# Minibinder edits at the surface of a cupin barrel

Target, the Cupin 2 conserved barrel domain protein from Thermodesulfobium: MAKIGNSFEVENKKMEVDGAKGASIRWLITPEDGAPNFAMRMITIEPNGQSPAHSHDFEHEMFVLEGEATVVSDNSETKVSEGSFIFIKPGEFHTVKNTGTKVCRFLCMVPNYSIK

Starting design, a 70-residue minibinder: NEEEELEGALVRLTRMMRSAVAFAEFKKRQGNPEDAPLIEAAARHYPRLLRRYEETRRELERVRAERARQ

Backbone model:
């Protein structure tokens, strides 16, 4: 039986570590749902906010659902907006900053071995 | 094999340490005071990586020494 739901009905948890500000996460699909390979999360960043600044031994695959942001990875910055996709390689130290005036939301997929 | 896994881990840890330094230096050069928490996050992340690097290197040395006796 398929898991079908509305993302906004999923608990929105604040992210308050590693320089995060105005950032929150909804875990939409996880290994507990029977997903064997990767998890799907929706990240929300308020204007002037940012995601945690960190790196891990796994990749992030992201897609911007609404709003604008700036992806900072290693020693560069790139502006992104609705429809943009982002690949963060394993080991890249990064953050996503909301440099726009509206809420930024993006999907973020990570491999299941990253969830502990 | 265990030796190859440890060697790969050292390569990945070296890259992660270099990436954290590159990030911190980039934000420092930009000079935006609002980025201080991001610089601090990289500064906290680096020693954790270094500790893991040192532990991994010691284990690789142990594994290599053991294999040399076989």
């Amino acid at each position: 039986m398929a898991k079908i739901g509305n993302s906004f009905e999923v608990e929105n948890k604040k992210m308050e570590v590693d320089g995060a500000k105005g950032a929150s996460i909804r875990w939409l699909i996880t290994p507990e749902d029977g997903a064997p390979n990767f998890a799907m999360r929706m990240i929300t960043i308020e204007p002037n906010g940012q995601s945690p600044a960190h790196s891990h031994d796994f990749e992030h695959e992201m897609f911007v659902l609404e709003g604008e942001a700036t992806v900072v990875s290693d020693n560069s910055e790139t502006k992104v907006s609705e429809g943009s996709f982002i690949f963060i390689k394993p080991g890249e130290f990064h953050t996503v900053k909301n440099t726009g005036t509206k809420v930024c939301r993006f999907l973020c997929m990570v491999p299941n071995y990253s969830i502990k | 094999n265990e030796e190859e896994e440890l060697e790969g881990a050292l390569v990945r840890l070296t890259r992660m340490m270099r990436s954290a330094v590159a990030f911190a230096e980039f934000k420092k050069r930009q000079g935006n005071p609002e980025d201080a928490p991001l610089i601090e996050a990289a500064a906290r992340h680096y020693p954790r990586l270094l500790r893991r690097y040192e532990e991994t290197r010691r284990e690789l040395e142990r594994v290599r020494a053991e294999r040399a006796r076989q």

The binder's two helices lie across strands and loops of the target. The site centres on target Phe93, Val72 and Thr95, bordered by polar residues including Asp18, Ser55, Asp57, Asp74, Glu77 and Lys97. All structures and binding effects here are computed predictions, not experimental results.

Each mutant is made from the current lead, initially the starting design, and compared with it.

## 1. Phe23Ile

Problem: Binder Phe23, on helix 1, rests against target Val72, Phe93, His94 and Thr95, and its backbone hydrogen-bonds to that of Asp74. What does Phe23Ile do?

Solution: The mutant is predicted to bind far more weakly. It cannot be placed reliably on the target, possibly because isoleucine cannot cover the surface the ring spans.

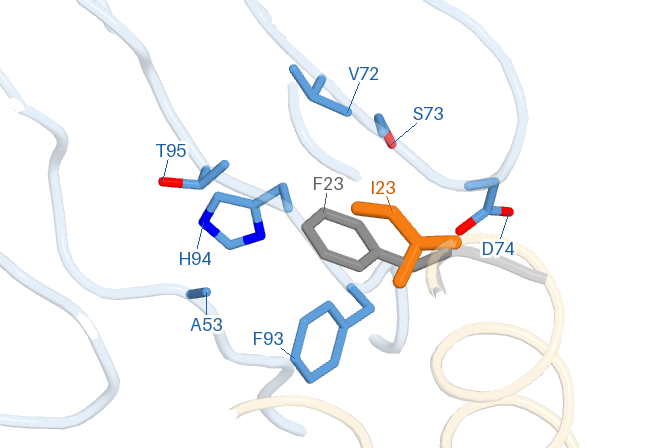
Phe23Ile, with the old side chain gray, the new one orange and target residues, including Val72, Phe93 and Thr95, blue. Only one of the repeated predictions is pictured each time, with dashes for its possible hydrogen bonds; the text follows the consensus of the predictions, so the two can differ.

## 2. Ser19Leu

Problem: On helix 1, binder Ser19 hydrogen-bonds to target Asp74 and the backbone of Gly91 and Phe93. How does Ser19Leu fare?

Solution: It brings a large predicted loss. No dependable bound arrangement emerges, perhaps because leucine puts a nonpolar group among hydrogen-bonding partners.

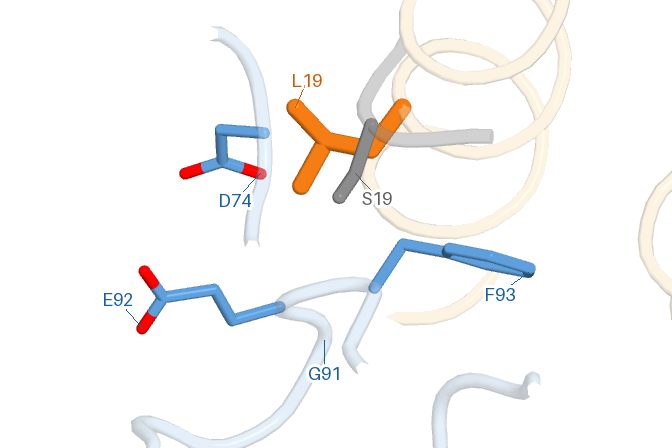
Ser19Leu beside target Asp74, Gly91 and Phe93.

## 3. Leu38Gln

Problem: Binder Leu38, on helix 2, touches target Gln50 and Thr95. What follows from Leu38Gln?

Solution: Much weaker binding is predicted, and the binder's placement becomes uncertain. A polar amide probably substitutes poorly for leucine against the carbon atoms of these side chains.

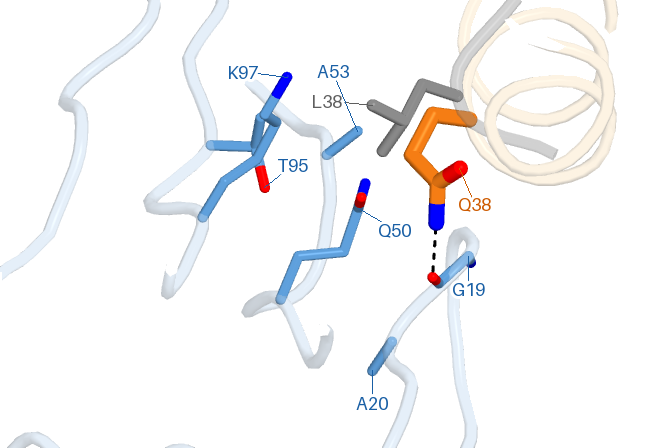
Leu38Gln near target Gln50, Thr95 and Lys97.

## 4. Ser19Glu

Problem: Binder Ser19 forms hydrogen bonds with target Asp74 and the Gly91 and Phe93 backbone. What is the effect of Ser19Glu?

Solution: Predicted binding is about the same, so the starting design remains the current lead. Glutamate keeps the bond to Phe93 but sits near the like charge of Asp74, while target Asp57 switches its salt bridge from binder Arg12 to Arg52. Retained hydrogen bonding may explain why glutamate is tolerated where leucine is not.

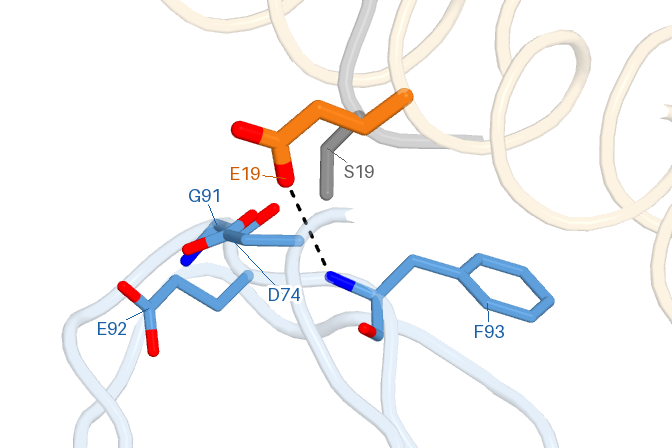
Ser19Glu with target Asp74, Glu92 and Phe93.

## 5. Arg12Leu

Problem: Binder Arg12, on helix 1, lies against target Asp57 and forms a salt bridge with it. How does Arg12Leu compare?

Solution: This mutant is predicted to bind more tightly and becomes the current lead. Leucine gives up the salt bridge, still touches Asp57 and also reaches target Pro90. Nonpolar contact with the proline ring may be worth more than a charge pair that competes with water.

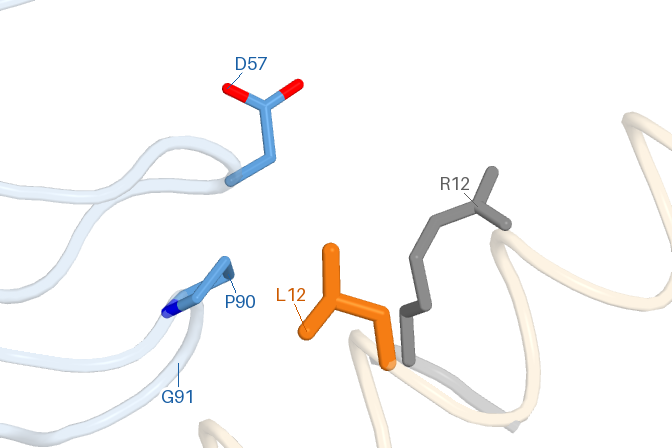
Arg12Leu beside target Asp57, Pro90 and Gly91.

## 6. Ala41Gly

Problem: The current lead now carries Leu12. Its Ala41, on helix 2, contacts target Asp18. What happens with Ala41Gly?

Solution: The result is a large predicted loss. Glycine only grazes target Phe93. Binder His45 gains a hydrogen bond to the target Ser55 backbone, but binder Leu38 loses the contact it has in the current lead with target Lys97. Removing the methyl group probably costs both packing and helix stability.

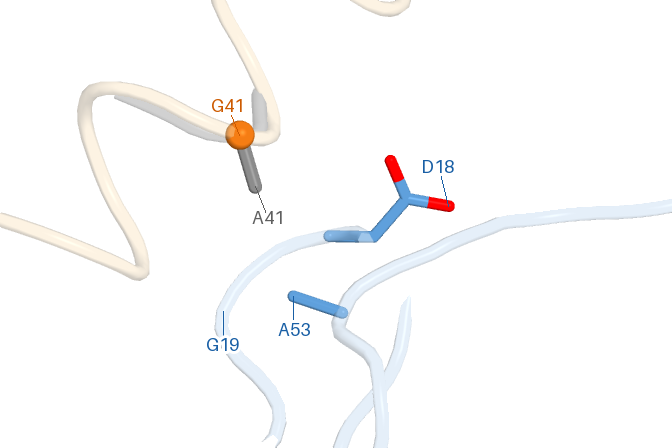
Ala41Gly near target Asp18, Gly19 and Ala53.

## 7. Leu38Ile

Problem: Binder Leu38 sits against target Gln50, Thr95 and Lys97. What does Leu38Ile change?

Solution: Predicted binding holds roughly steady, and the edit is not kept. Isoleucine retains Gln50 and trades the other contacts for target Ala53, suggesting that a similarly sized aliphatic group can serve here.

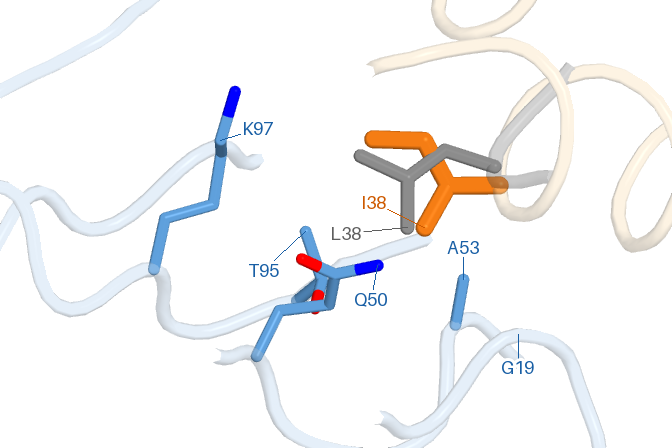
Leu38Ile among target Gln50, Ala53, Thr95 and Lys97.

## 8. Ala41Lys

Problem: The methyl group of binder Ala41 meets target Asp18. How does Ala41Lys fare?

Solution: The mutant is predicted to bind far more weakly. Lysine touches Asp18 and forms a salt bridge with it, but binder Ala20 parts from target Phe93, and binder Leu38 from target Lys97. Accommodating the long chain may shift the helices at a cost the charge pair cannot repay.

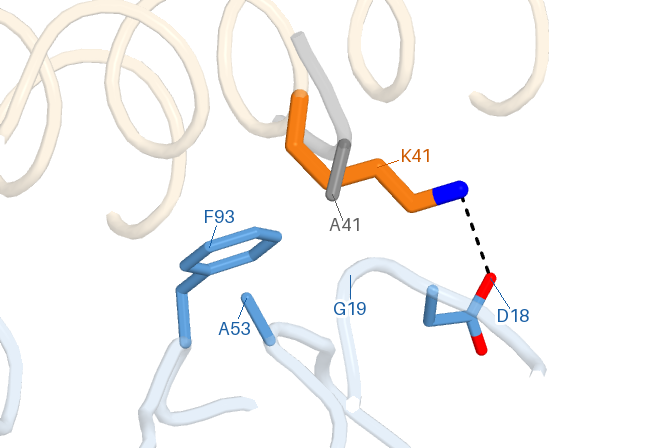
Ala41Lys with target Asp18, Ala53 and Phe93.

## 9. Ala42Val

Problem: Binder Ala42, on helix 2, lies against target Phe93. What comes of Ala42Val?

Solution: A large loss is predicted. Valine still meets Phe93, while binder Leu38 loses target Lys97. The branched side chain may crowd a close fit, and it also favors helices less than alanine does.

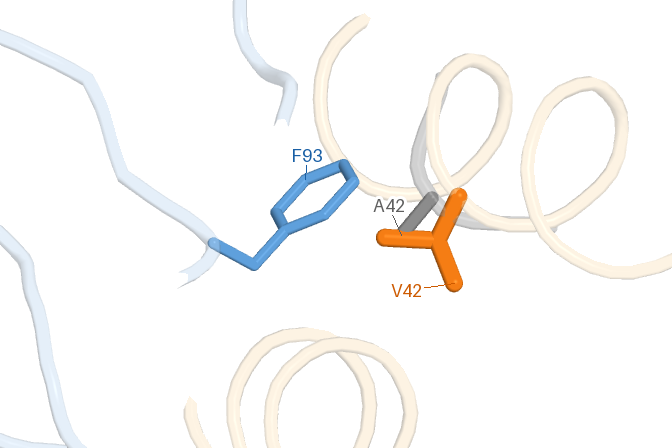
Ala42Val beside target Phe93.

## 10. Phe23Thr

Problem: In the current lead, binder Phe23 contacts target Ala53, Val72, Phe93, His94 and Thr95, with a backbone hydrogen bond to Asp74. What does Phe23Thr do?

Solution: Predicted binding is much weaker, with no trustworthy model of the complex. Together with the isoleucine result, this suggests that smaller, branched side chains cannot replace the broad ring.

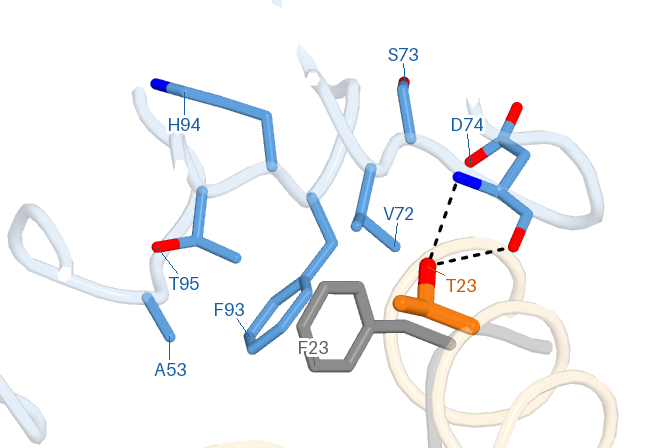
Phe23Thr among target Ala53, Val72, Phe93 and Thr95.

## 11. Ala20Lys

Problem: Binder Ala20, on helix 1, touches target Phe93. How does Ala20Lys compare?

Solution: It gives a large predicted loss. Lysine keeps the Phe93 contact and hydrogen-bonds to target Ser55. Binder Ala22 and Phe23 gain packing against target Asp74, and binder Arg44 pairs with target Asp18. However, binder His45 loses its hydrogen bond to Ser55 and its contact with Phe93, so lysine seems to displace a better-fitting partner.

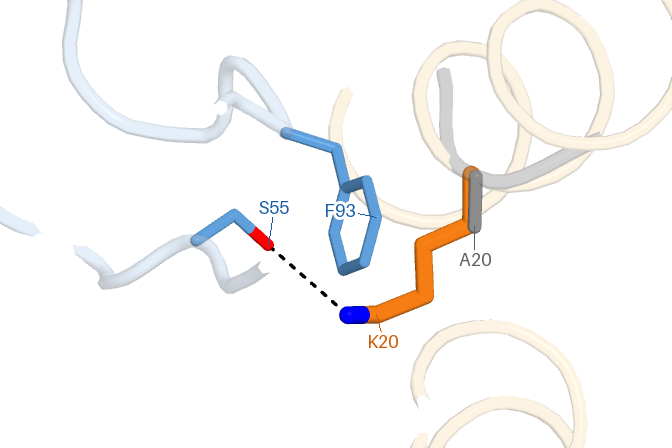
Ala20Lys near target Ser55 and Phe93.

## 12. Ser19Ala

Problem: Binder Ser19 is hydrogen-bonded to target Asp74 and the backbone of Gly91 and Phe93. What follows from Ser19Ala?

Solution: The mutant is predicted to bind much more weakly. Alanine merely brushes those residues, although binder His45 gains a hydrogen bond to the target Ser55 backbone. Given the leucine and glutamate results, hydrogen bonding appears to matter more here than small size.

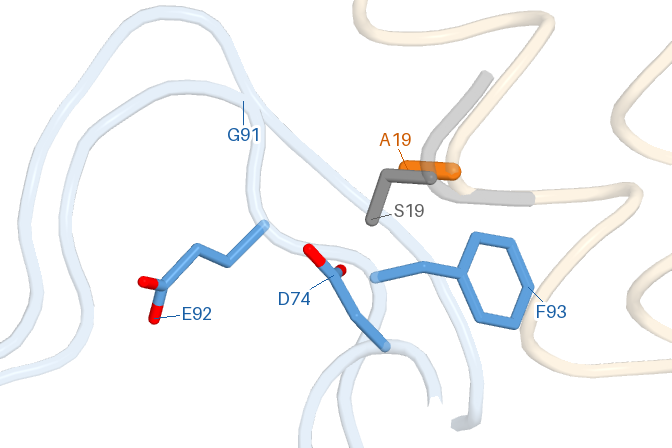
Ser19Ala with target Asp74, Gly91 and Phe93.

## 13. Leu38Phe

Problem: Target Gln50, Thr95 and Lys97 all contact binder Leu38. What happens with Leu38Phe?

Solution: The predicted loss is large, and the binder has no well-defined position. The rigid ring is probably too bulky for a space that accepts leucine or isoleucine.

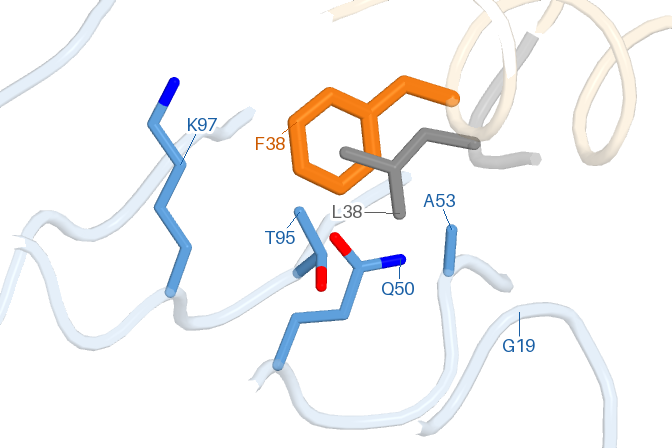
Leu38Phe near target Gln50, Thr95 and Lys97.

## 14. Met16Glu

Problem: Binder Met16, on helix 1, lies along target Ser55, His56 and Gly91. What is the effect of Met16Glu?

Solution: A predicted gain makes this mutant the current lead, with Leu12 retained. Glutamate preserves those contacts and adds hydrogen bonds to Ser55 and the His56 backbone. It likely fills similar space while its carboxylate satisfies donors on the target loop.

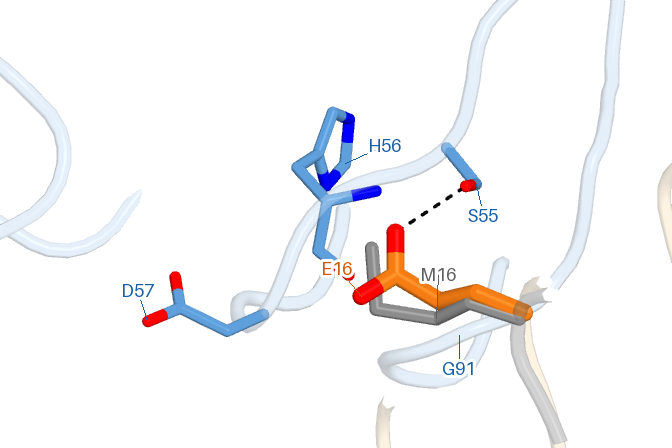
Met16Glu beside target Ser55, His56 and Gly91.

## 15. Phe26Arg

Problem: Binder Phe26, on helix 1, covers target Val72, Asn75, Ser76 and Glu77. How does Phe26Arg fare?

Solution: The mutant is predicted to bind more weakly. Arginine touches Ser76 and Glu77 and hydrogen-bonds to the Ser76 backbone, but leaves Val72 and Asn75. Binder Ser19 and Phe23 gain packing against target Asp74, while Phe23 loses its backbone bond to it. The current lead's salt bridge from binder Arg15 to target Glu92 also disappears. The new contacts apparently fall short of replacing the ring's coverage.

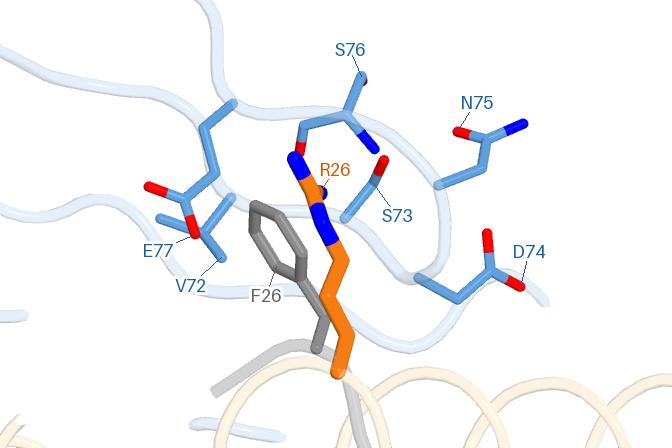
Phe26Arg with target Val72, Asn75, Ser76 and Glu77.

## 16. Ala42Trp

Problem: Binder Ala42 contacts target Phe93. What does Ala42Trp do?

Solution: Far weaker binding is predicted. Tryptophan touches Phe93, and binder Lys27 reaches target Val72. However, binder Arg15 loses its salt bridge to target Glu92, binder Glu16 its bond to the target His56 backbone, and binder Leu38 its contact with target Lys97. As with valine, extra bulk probably disturbs the surrounding fit.

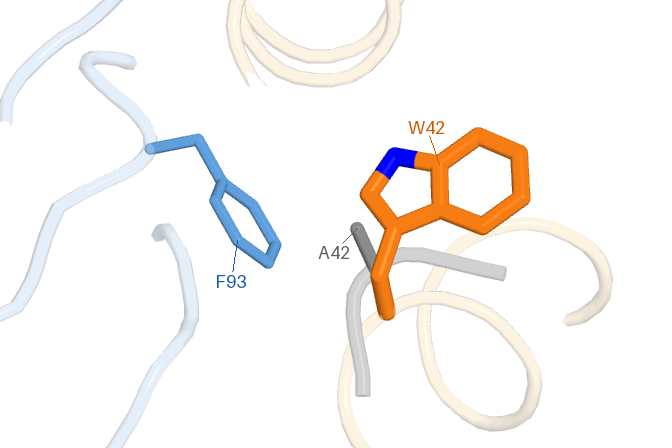
Ala42Trp beside target Phe93.

## What this target wants from a binder

The best design, Arg12Leu/Met16Glu, is predicted to bind far more tightly than the start: NEEEELEGALVLLTREMRSAVAFAEFKKRQGNPEDAPLIEAAARHYPRLLRRYEETRRELERVRAERARQ

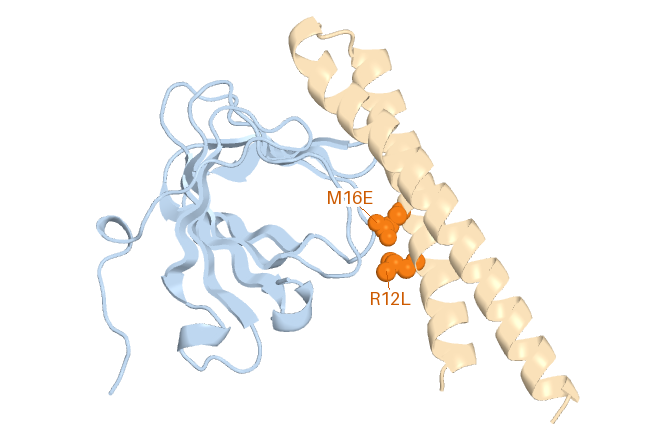
The whole final complex, with the target pale blue, the binder pale orange and the Arg12Leu/Met16Glu side chains as orange spheres.

The predictions favor an interface carried by aromatic rings at binder positions 23 and 26, covering the target around Phe93 and Val72. They favor alanine at binder positions 20, 41 and 42, and a medium aliphatic side chain, leucine or isoleucine, at 38.

Along the target's loops, they favor binder Leu12 against target Pro90, binder Glu16 bonding to target Ser55 and His56, and a hydrogen-bonding side chain, serine or glutamate, at binder position 19. Binder His45 may also matter, though no mutant tests it directly.

The binder changes to avoid, on these predictions, are replacing either ring with the nonaromatic residues tried, making position 19 nonpolar, putting glutamine or phenylalanine at 38, enlarging the three alanines, or using glycine at 41. A new salt bridge or hydrogen bond appears to help only when the surrounding fit survives.